# A minibinder against Listeria signal peptidase I

The starting design was a 70-residue minibinder that laid two strands and a helix against signal peptidase I from Listeria. The target sequence may represent just one domain of that protein.

Target: MVKIEGVSMKPTLKSNEYGLIYKRDATYKRGDIISFSSPDVPNTEYIKRIIGLPGDKIEIIDGNLYLNGREQKEKYILRSKALSKLNYSLEDSSGVKTVPQGKVFVLGDNRLHSRDSREFGFIDLSKITGKWIFHF

Starting design: MAFHIERVYQSPDGKSIFLLASFPEGPYTEEEDEELIESAVAQLSRFPDAFLRRFRRALRAYLRAERAAQ

This is the structural model for those sequences.
């Protein structure tokens, strides 16, 4: 009954691939790919990448991710002209400067086709159902 | 050694499957790796052989990598 939305993680998650999501209590790190219950669509799981941990300031400038003012080289992102026009500021969009304690900021790897923290805000650590650990 | 499948998710287009699973944290010996793998495969016997071969390979690689990181 529960659907999982994975298109937002292309190309990391390709068509006809399978994945294992490991259910465990864990300390989560930047770059972890997690599953969580959708905050706004019933009976739906999302898979997204943790981009920001508590205390992080987040910006996207011309498609490039900046954490705490420092550019991050994101090897999992497929660059395009359309992506190079993407801009986002956590502070400008939400009014809070940094990710709050107890929460994470997530983005889909398919940046232009992802409903993620840019739209629904932070994910409480308690909403995380698991960590994606491999594909096959 | 208990591999437990909590849920099987399917993408809306039906082309991807994700397994939500729990199992005890390692590290394991190689023998324990194989025990866990066979426990997991037994719970997935409904899937085609090709799926099971891919799953075995991936889980084995993951467990070996976890042990090596110790």

The binder's second strand paired with target Gly19, Ile21 and Lys23 through backbone hydrogen bonds, and its first strand did the same with target Ile4. Binder Phe18 sat among largely hydrophobic side chains, while Glu6 and Glu25 formed salt bridges with target Lys23 and Arg24, respectively. The second helix covered target Tyr18, Phe134 and Phe136.

All structures and effects on binding described here came from computational prediction, and none was measured in a laboratory. Each design was made from the best one so far, the incumbent. Residues belong to the binder unless marked as the target's.

## The strands and their neighbouring loops

Arg7Lys + Leu20Met + Phe23Leu + Arg54Lys made predicted binding far weaker. Leu20 had rested against target Ile21 and Lys23, Phe23 against target Tyr22, and Arg54 had hydrogen-bonded to the target backbone. The variant could not be placed reliably, so there were no new contacts to show which mutation mattered.

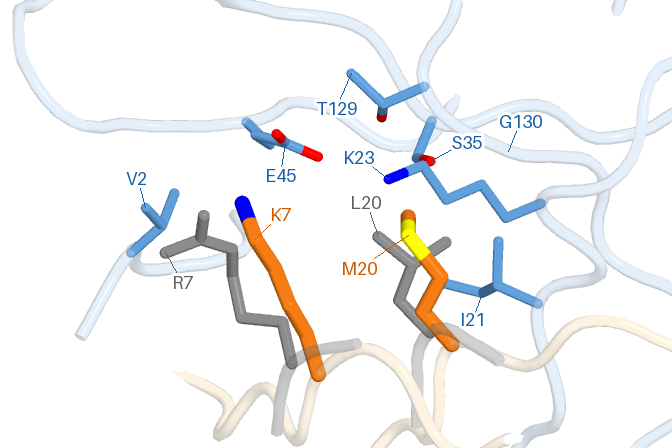
Leu20Met and Arg7Lys near target Val2, Ile21 and Lys23, with old side chains gray, new ones orange and target residues blue. In every panel, a dashed line is a polar contact in that particular model; the text goes by what most predictions agree on, which may be fewer bonds.

His4Glu + Ser16Pro + Phe23Leu + Glu35Arg was flagged for a large predicted loss of affinity. Ser16's hydrogen bond to the backbone of target Glu17 disappeared, as expected for proline, which has no donor to offer. The Glu25 salt bridge went too. Leu23 preserved the contacts with target Tyr22, and positions 4 and 35 had no stable partner before or after, so the lost polar links were a plausible cause.

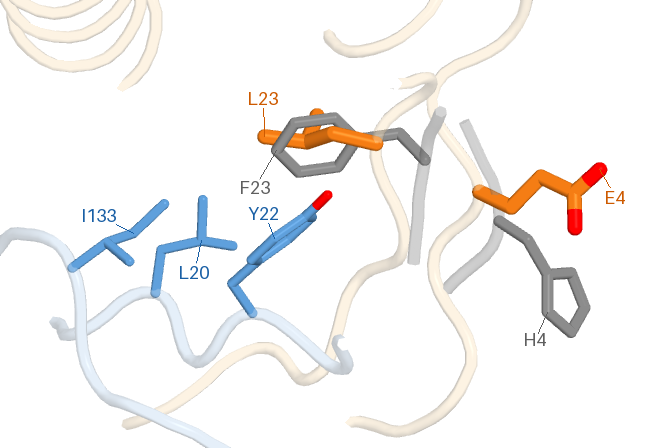
Phe23Leu and His4Glu, shown with target Leu20, Tyr22 and Ile133.

Applied to the starting design, Val8Ile + Tyr9Phe + Gln10Tyr + Pro12Arg was predicted to benefit binding. Pro12 had only grazed target Ile4, whereas the long arginine lay against target Lys3 and hydrogen-bonded to target Thr44. Phe9 kept tyrosine's packing partners, Tyr10 kept the backbone bond to target Ile4, and position 8 stayed out of steady contact. Arg12 offered the most visible explanation, though it was not tested alone. This design became the incumbent, carrying all four mutations forward.

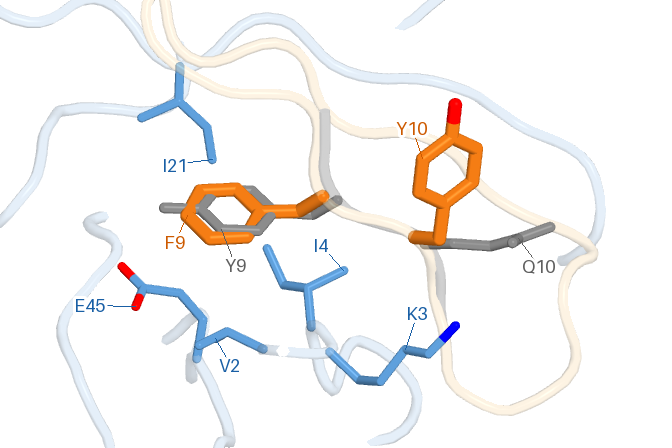
Tyr9Phe and Gln10Tyr beside target Val2, Lys3, Ile4, Ile21 and Glu45.

When Phe9Leu + Phe55Leu was applied, the modelled hold on the target weakened sharply. Leu9 still met target Val2, Ile4 and Glu45 but no longer reached target Ile21, and Arg12 slipped off target Lys3. Leu55 retained target Phe134 and Phe136. The contacts suggested that leucine filled the space at position 9 less well than a flat aromatic ring.

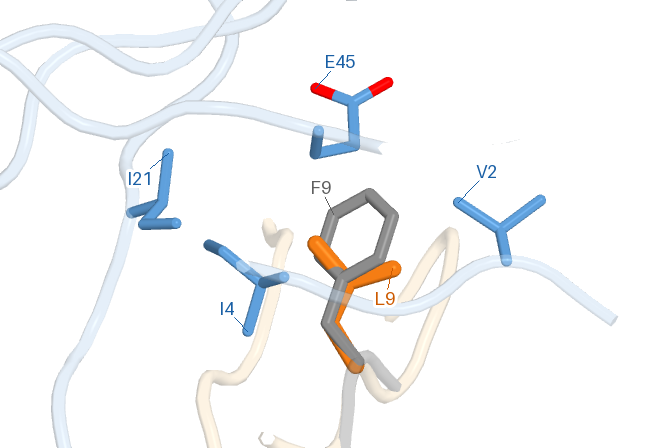
Phe9Leu among target Val2, Ile4, Ile21 and Glu45.

Versus the incumbent, Arg7Glu + Ser11Thr + Leu20Ile + Glu25His was predicted to bind far worse. Position 7 let go of target Val2, and His25 exchanged the salt bridge with target Arg24 for packing and a hydrogen bond at target Tyr22. Ile20 kept target Ile21 and added target Lys23, while Thr11 remained marginal. Histidine is mostly neutral, so losing the charge pair may have contributed.

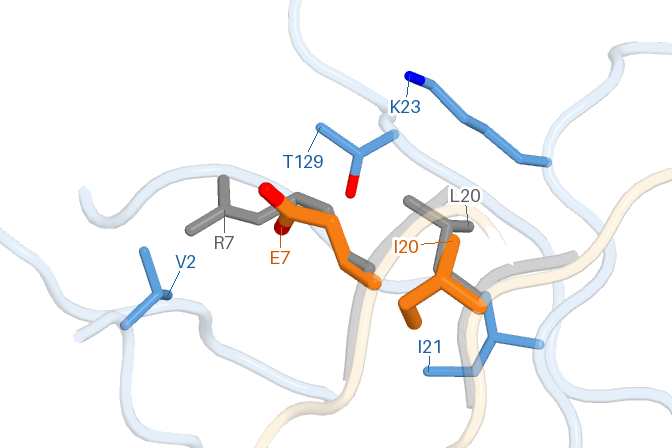
Leu20Ile and Arg7Glu near target Val2, Ile21, Lys23 and Thr129.

The Arg7Phe + Glu25Tyr variant was computed to bind much less tightly than the incumbent. Aromatic rings replaced both the arginine lying against target Val2 and the glutamate paired with target Arg24. No trustworthy arrangement of the complex emerged, leaving the rings' contacts unknown.

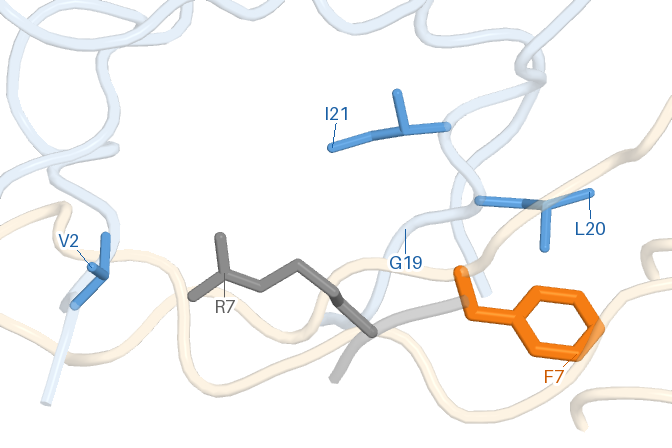
Arg7Phe, overlaid on the incumbent's pose, with target Val2, Gly19, Leu20 and Ile21.

Arg7Leu + Glu25Val made expected binding far weaker. Again the binder's placement was uncertain. Aliphatic side chains had fared like aromatic ones, which suggested that something supplied by Arg7, Glu25 or both was missing, perhaps the salt bridge to target Arg24.

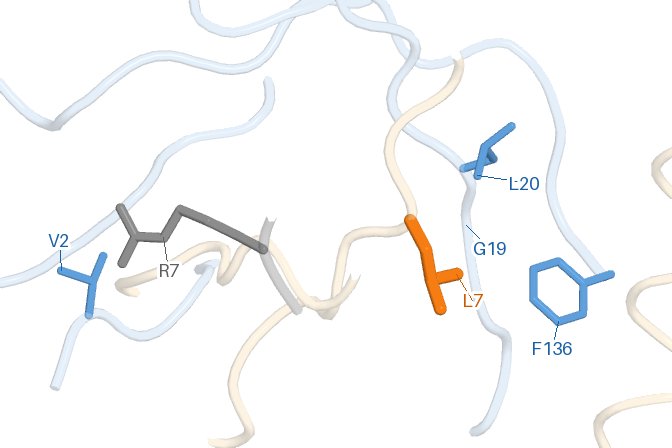
Arg7Leu, overlaid on the incumbent's pose, with target Val2, Gly19, Leu20 and Phe136.

## The hydrophobic centre

Glu6Gln + Phe9Lys + Phe18Trp + Phe55Trp was flagged for a steep drop in predicted affinity. The mutations removed the charge facing target Lys23, put a charge where Phe9 had met target Val2 and Ile4, and enlarged two packed rings. Any of these could have been disruptive, and the modelled complex was too uncertain to tell them apart.

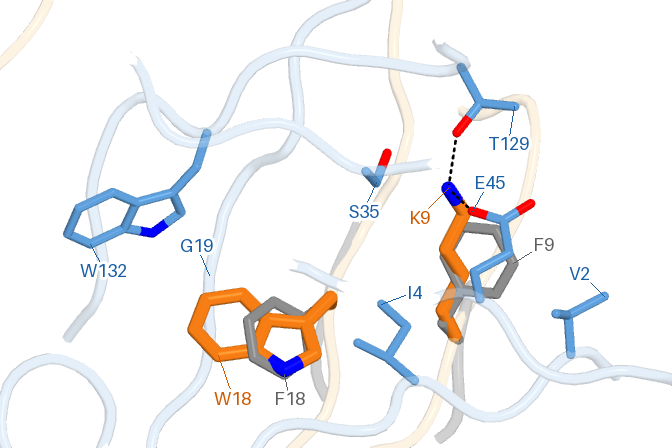
Phe18Trp and Phe9Lys with target Val2, Ile4, Gly19, Glu45 and Trp132.

Applied to the incumbent, Lys15Ala + Leu20Phe was predicted to be highly detrimental to binding. Ala15 traded packing on target Asn16 for a backbone bond to it. Phe20 reached beyond leucine's partner, target Ile21, to target Ile4 and Ser35. Meanwhile Phe9 lost target Ile21 and Phe18 lost target Trp132, so the new ring may have gained its contacts by crowding its neighbours.

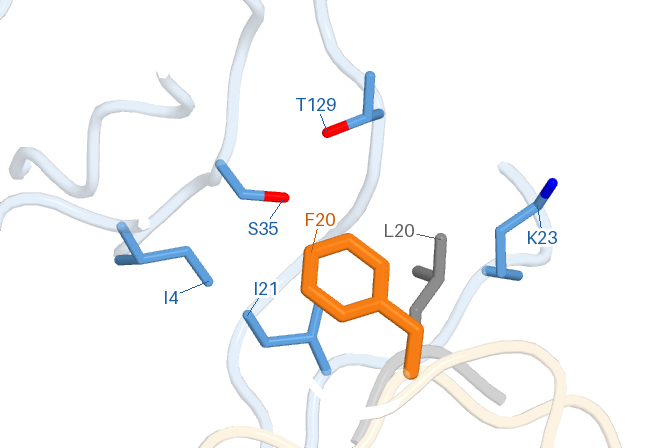
Leu20Phe beside target Ile4, Ile21, Lys23 and Ser35.

With Ser11Leu + Lys15Met + Leu19Val + Arg54Met in place, binding was expected to weaken greatly. Met54 still touched target Phe136 but gave up target Tyr18 and arginine's hydrogen bonds to the target backbone. Leu11 settled against target Ile4 and Gly6, while Phe18 lost that same isoleucine. Met15 loosened from target Asn16, and Val19 preserved the strand pairing. The cost could have arisen in either the helix or the strand region.

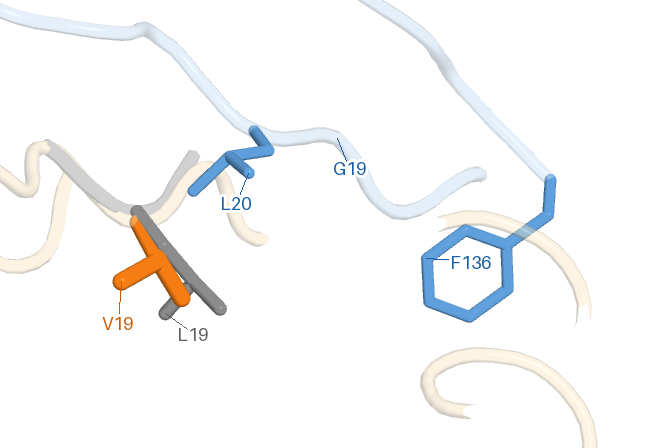
Leu19Val next to target Gly19, Leu20 and Phe136.

Compared with the incumbent, Leu19Phe + Leu20Trp bound far worse in the prediction. Position 19 kept its backbone bonds but shifted its packing from target Leu20 to target Tyr18. Trp20 added contacts with target Lys23 and Thr129, including a hydrogen bond to the latter's backbone. As with Leu20Phe, however, Phe18 parted from target Trp132, again suggesting that extra bulk disturbed the existing fit.

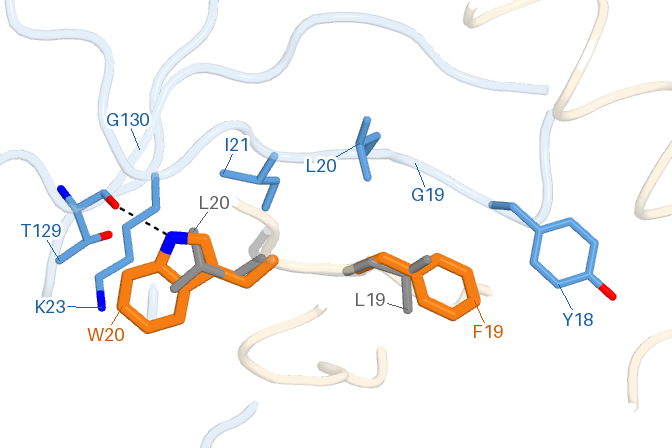
Leu19Phe and Leu20Trp with target Tyr18, Leu20, Ile21, Lys23 and Thr129.

## The second helix and the adjoining strand

The Glu31Ala + Phe51Ser variant was predicted to bind more tightly than the incumbent. Phe51 had touched target Tyr18 and Phe136, and the small serine kept only the tyrosine. Position 31 had no lasting target contact in either form. Elsewhere, Phe3 met target Leu20, Lys15 met target Ser15, and Arg12 gained a backbone bond to target Ile4, although Ser16 and Arg54 lost contacts. Removing a ring may have let the binder settle differently, but the contacts did not clearly explain the gain. Both mutations were carried forward in the new incumbent.

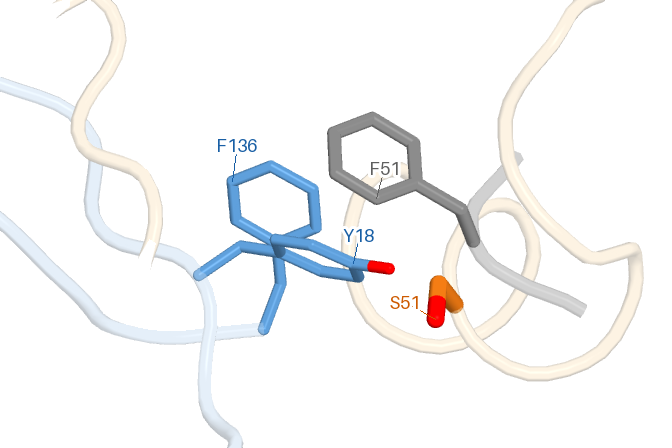
Phe51Ser beside target Tyr18 and Phe136.

Ile17Asn + Ala21Ile + Glu25Tyr + Phe55Met made computed binding much weaker. Positions 17 and 21 kept their strand pairing, and Ile21 added contact with target Leu20. Phe55 had spanned target Leu20, Phe134 and Phe136, but methionine held only the last. Tyr25 leaned on target Arg24 without a charge to pair with it. Thinner helix packing and the missing salt bridge were both plausible costs.

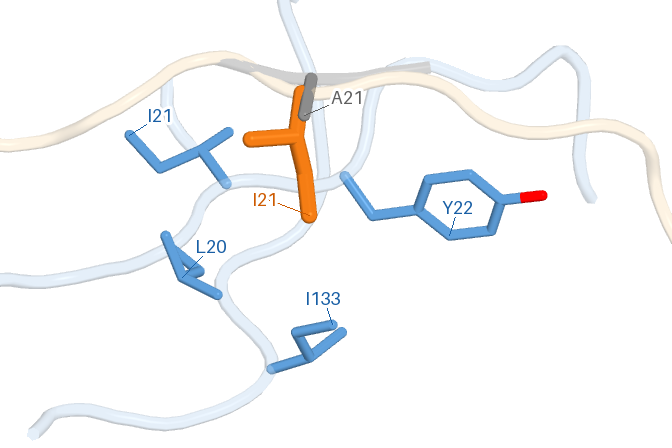
Ala21Ile near target Leu20, Ile21, Tyr22 and Ile133.

Ser11Ala + Phe18Ala + Leu20Tyr + Phe47Arg was flagged for a major loss of modelled affinity. Phe18 had nestled among target Ile4, Leu13, Gly19, Ile21, Ile47 and Trp132, and alanine's methyl group only brushed part of that pocket. Tyr20 moved from target Lys23 to target Thr129, Arg47 left target Phe136 and hydrogen-bonded to target Tyr18, and the Glu25 salt bridge broke. The emptied pocket was the likeliest cause, though not an isolated one.

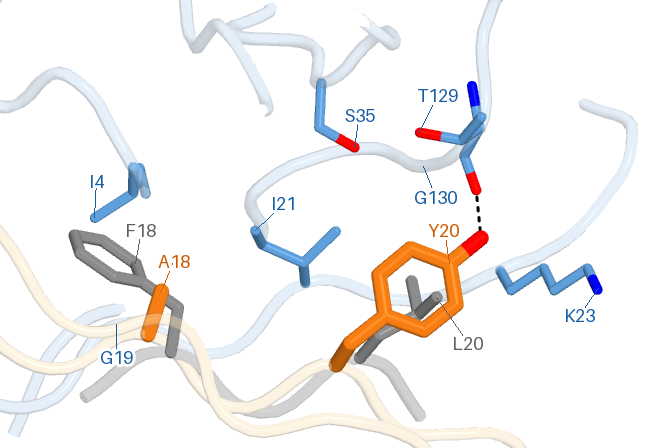
Phe18Ala and Leu20Tyr with target Ile4, Gly19, Ile21, Lys23 and Thr129.

## Around the rim of the interface

When Phe9Tyr + Tyr10Phe + Arg12Lys + Ala58Glu was applied, predicted binding stayed about the same, and the incumbent was kept. Tyr9 added packing on target Ile21 and a hydrogen bond to target Glu45. Phe10 lost target Met1 but preserved its backbone bond, Lys12 still hydrogen-bonded to target Thr44, and Glu58 still touched target Phe134. Exchanges within a chemical family appeared to be tolerated along this stretch of strand and loop.

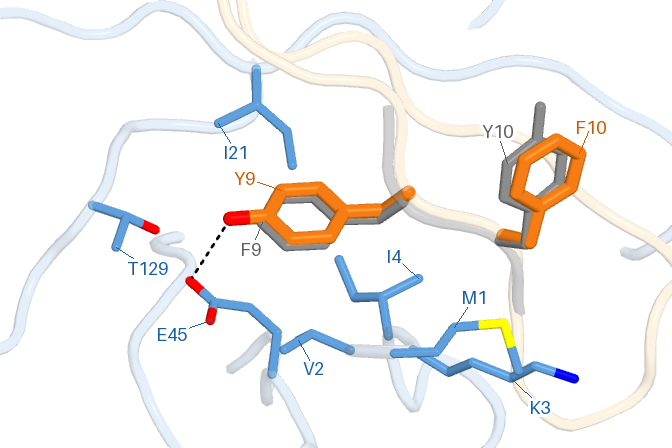
Phe9Tyr and Tyr10Phe beside target Met1, Val2, Ile4, Ile21 and Glu45.

Versus the incumbent, Arg12Trp + Leu19Trp + Phe47Leu + Phe55Leu was expected to bind about equally well, and it was not adopted. Trp12 replaced the hydrogen bond to target Thr44 with packing on that residue and target Lys3. Trp19 exchanged target Leu20 for target Tyr18, and both leucines kept their aromatic partners. In hindsight, this pointed towards Phe9Leu and Leu20Trp as the costly members of their pairs, although the surrounding sequence had changed.

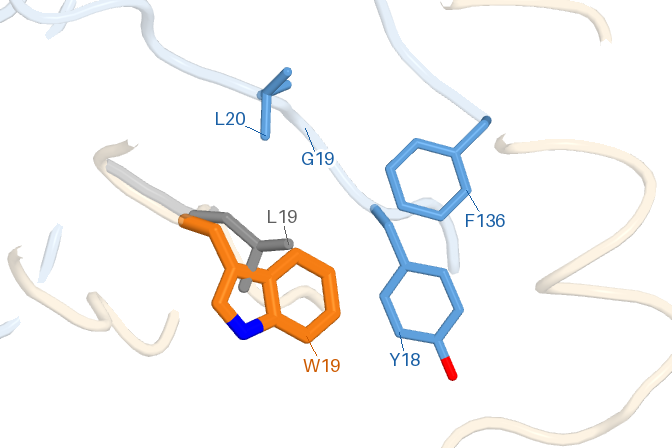
Leu19Trp among target Tyr18, Gly19, Leu20 and Phe136.

The Tyr10Asp + Ser22Trp + Phe23Leu + Arg54Phe variant was modelled as binding far less tightly than the incumbent. Asp10 kept its backbone bond but lost target Met1, Trp22 pressed against target Lys23, and Phe54 stayed on target Phe136. Position 23 lost its hydrogen bond to target Tyr22, Leu19 lost its packing, and Glu25 lost its salt bridge. This pattern suggested a disturbance along the second strand and the following loop.

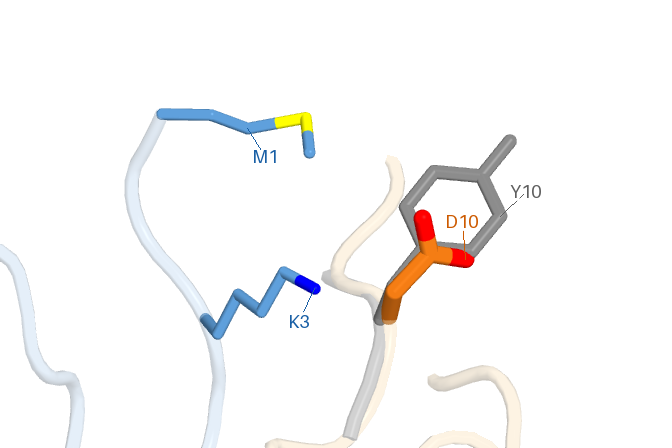
Tyr10Asp next to target Met1 and Lys3.

Phe23Trp + Ala50Glu left predicted binding essentially unchanged, so the incumbent stood. Trp23 kept its packing on target Tyr22 and added target Leu20, perhaps offsetting the loss of the backbone hydrogen bond to that tyrosine. Neither Ala50 nor Glu50 engaged the target consistently.

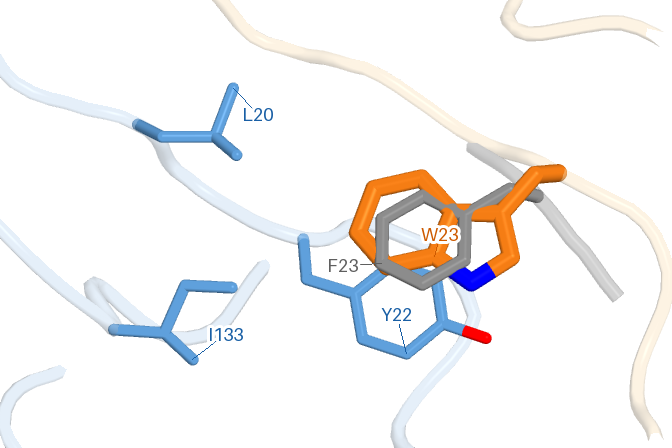
Phe23Trp beside target Leu20, Tyr22 and Ile133.

## The whole interface

The best design carried Val8Ile + Tyr9Phe + Gln10Tyr + Pro12Arg + Glu31Ala + Phe51Ser. It was predicted to bind far better than the starting design, and its interface was modelled with confidence.

Final design: MAFHIERIFYSRDGKSIFLLASFPEGPYTEAEDEELIESAVAQLSRFPDASLRRFRRALRAYLRAERAAQ

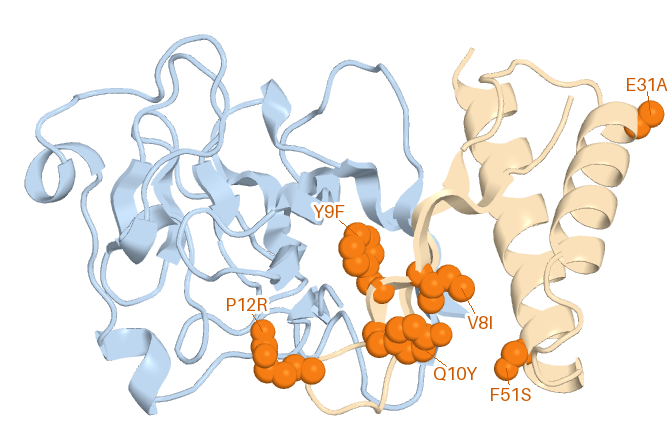
The final complex, with the target pale blue, the binder pale orange and side chains that differ from the start as orange spheres.

The predictions favored a binder anchored by backbone pairing, with positions 17, 19 and 21 along target Gly19 to Lys23, and positions 10 and 12 at target Ile4. On that frame they favored phenylalanine in the pocket at 18, phenylalanine or tyrosine at 9, leucine at 20, and glutamates at 6 and 25 facing target Lys23 and Arg24. Position 12 accepted arginine, lysine or tryptophan, all long enough to reach target Thr44. Hydrophobic side chains suited 19, 47 and 55, with some freedom in size, and an aromatic ring suited 23. Position 51 did not need a ring.

Designs that replaced Arg7, Phe18, Leu20, Glu25 or Arg54, or put leucine at 9 or 23, were always predicted to bind far worse. Those mutations came in combination, so their individual costs remained uncertain. Overall, the predictions favored keeping the Phe18 pocket filled and the salt bridges intact, and avoiding bulk at position 20 that adds contacts at the expense of its neighbours.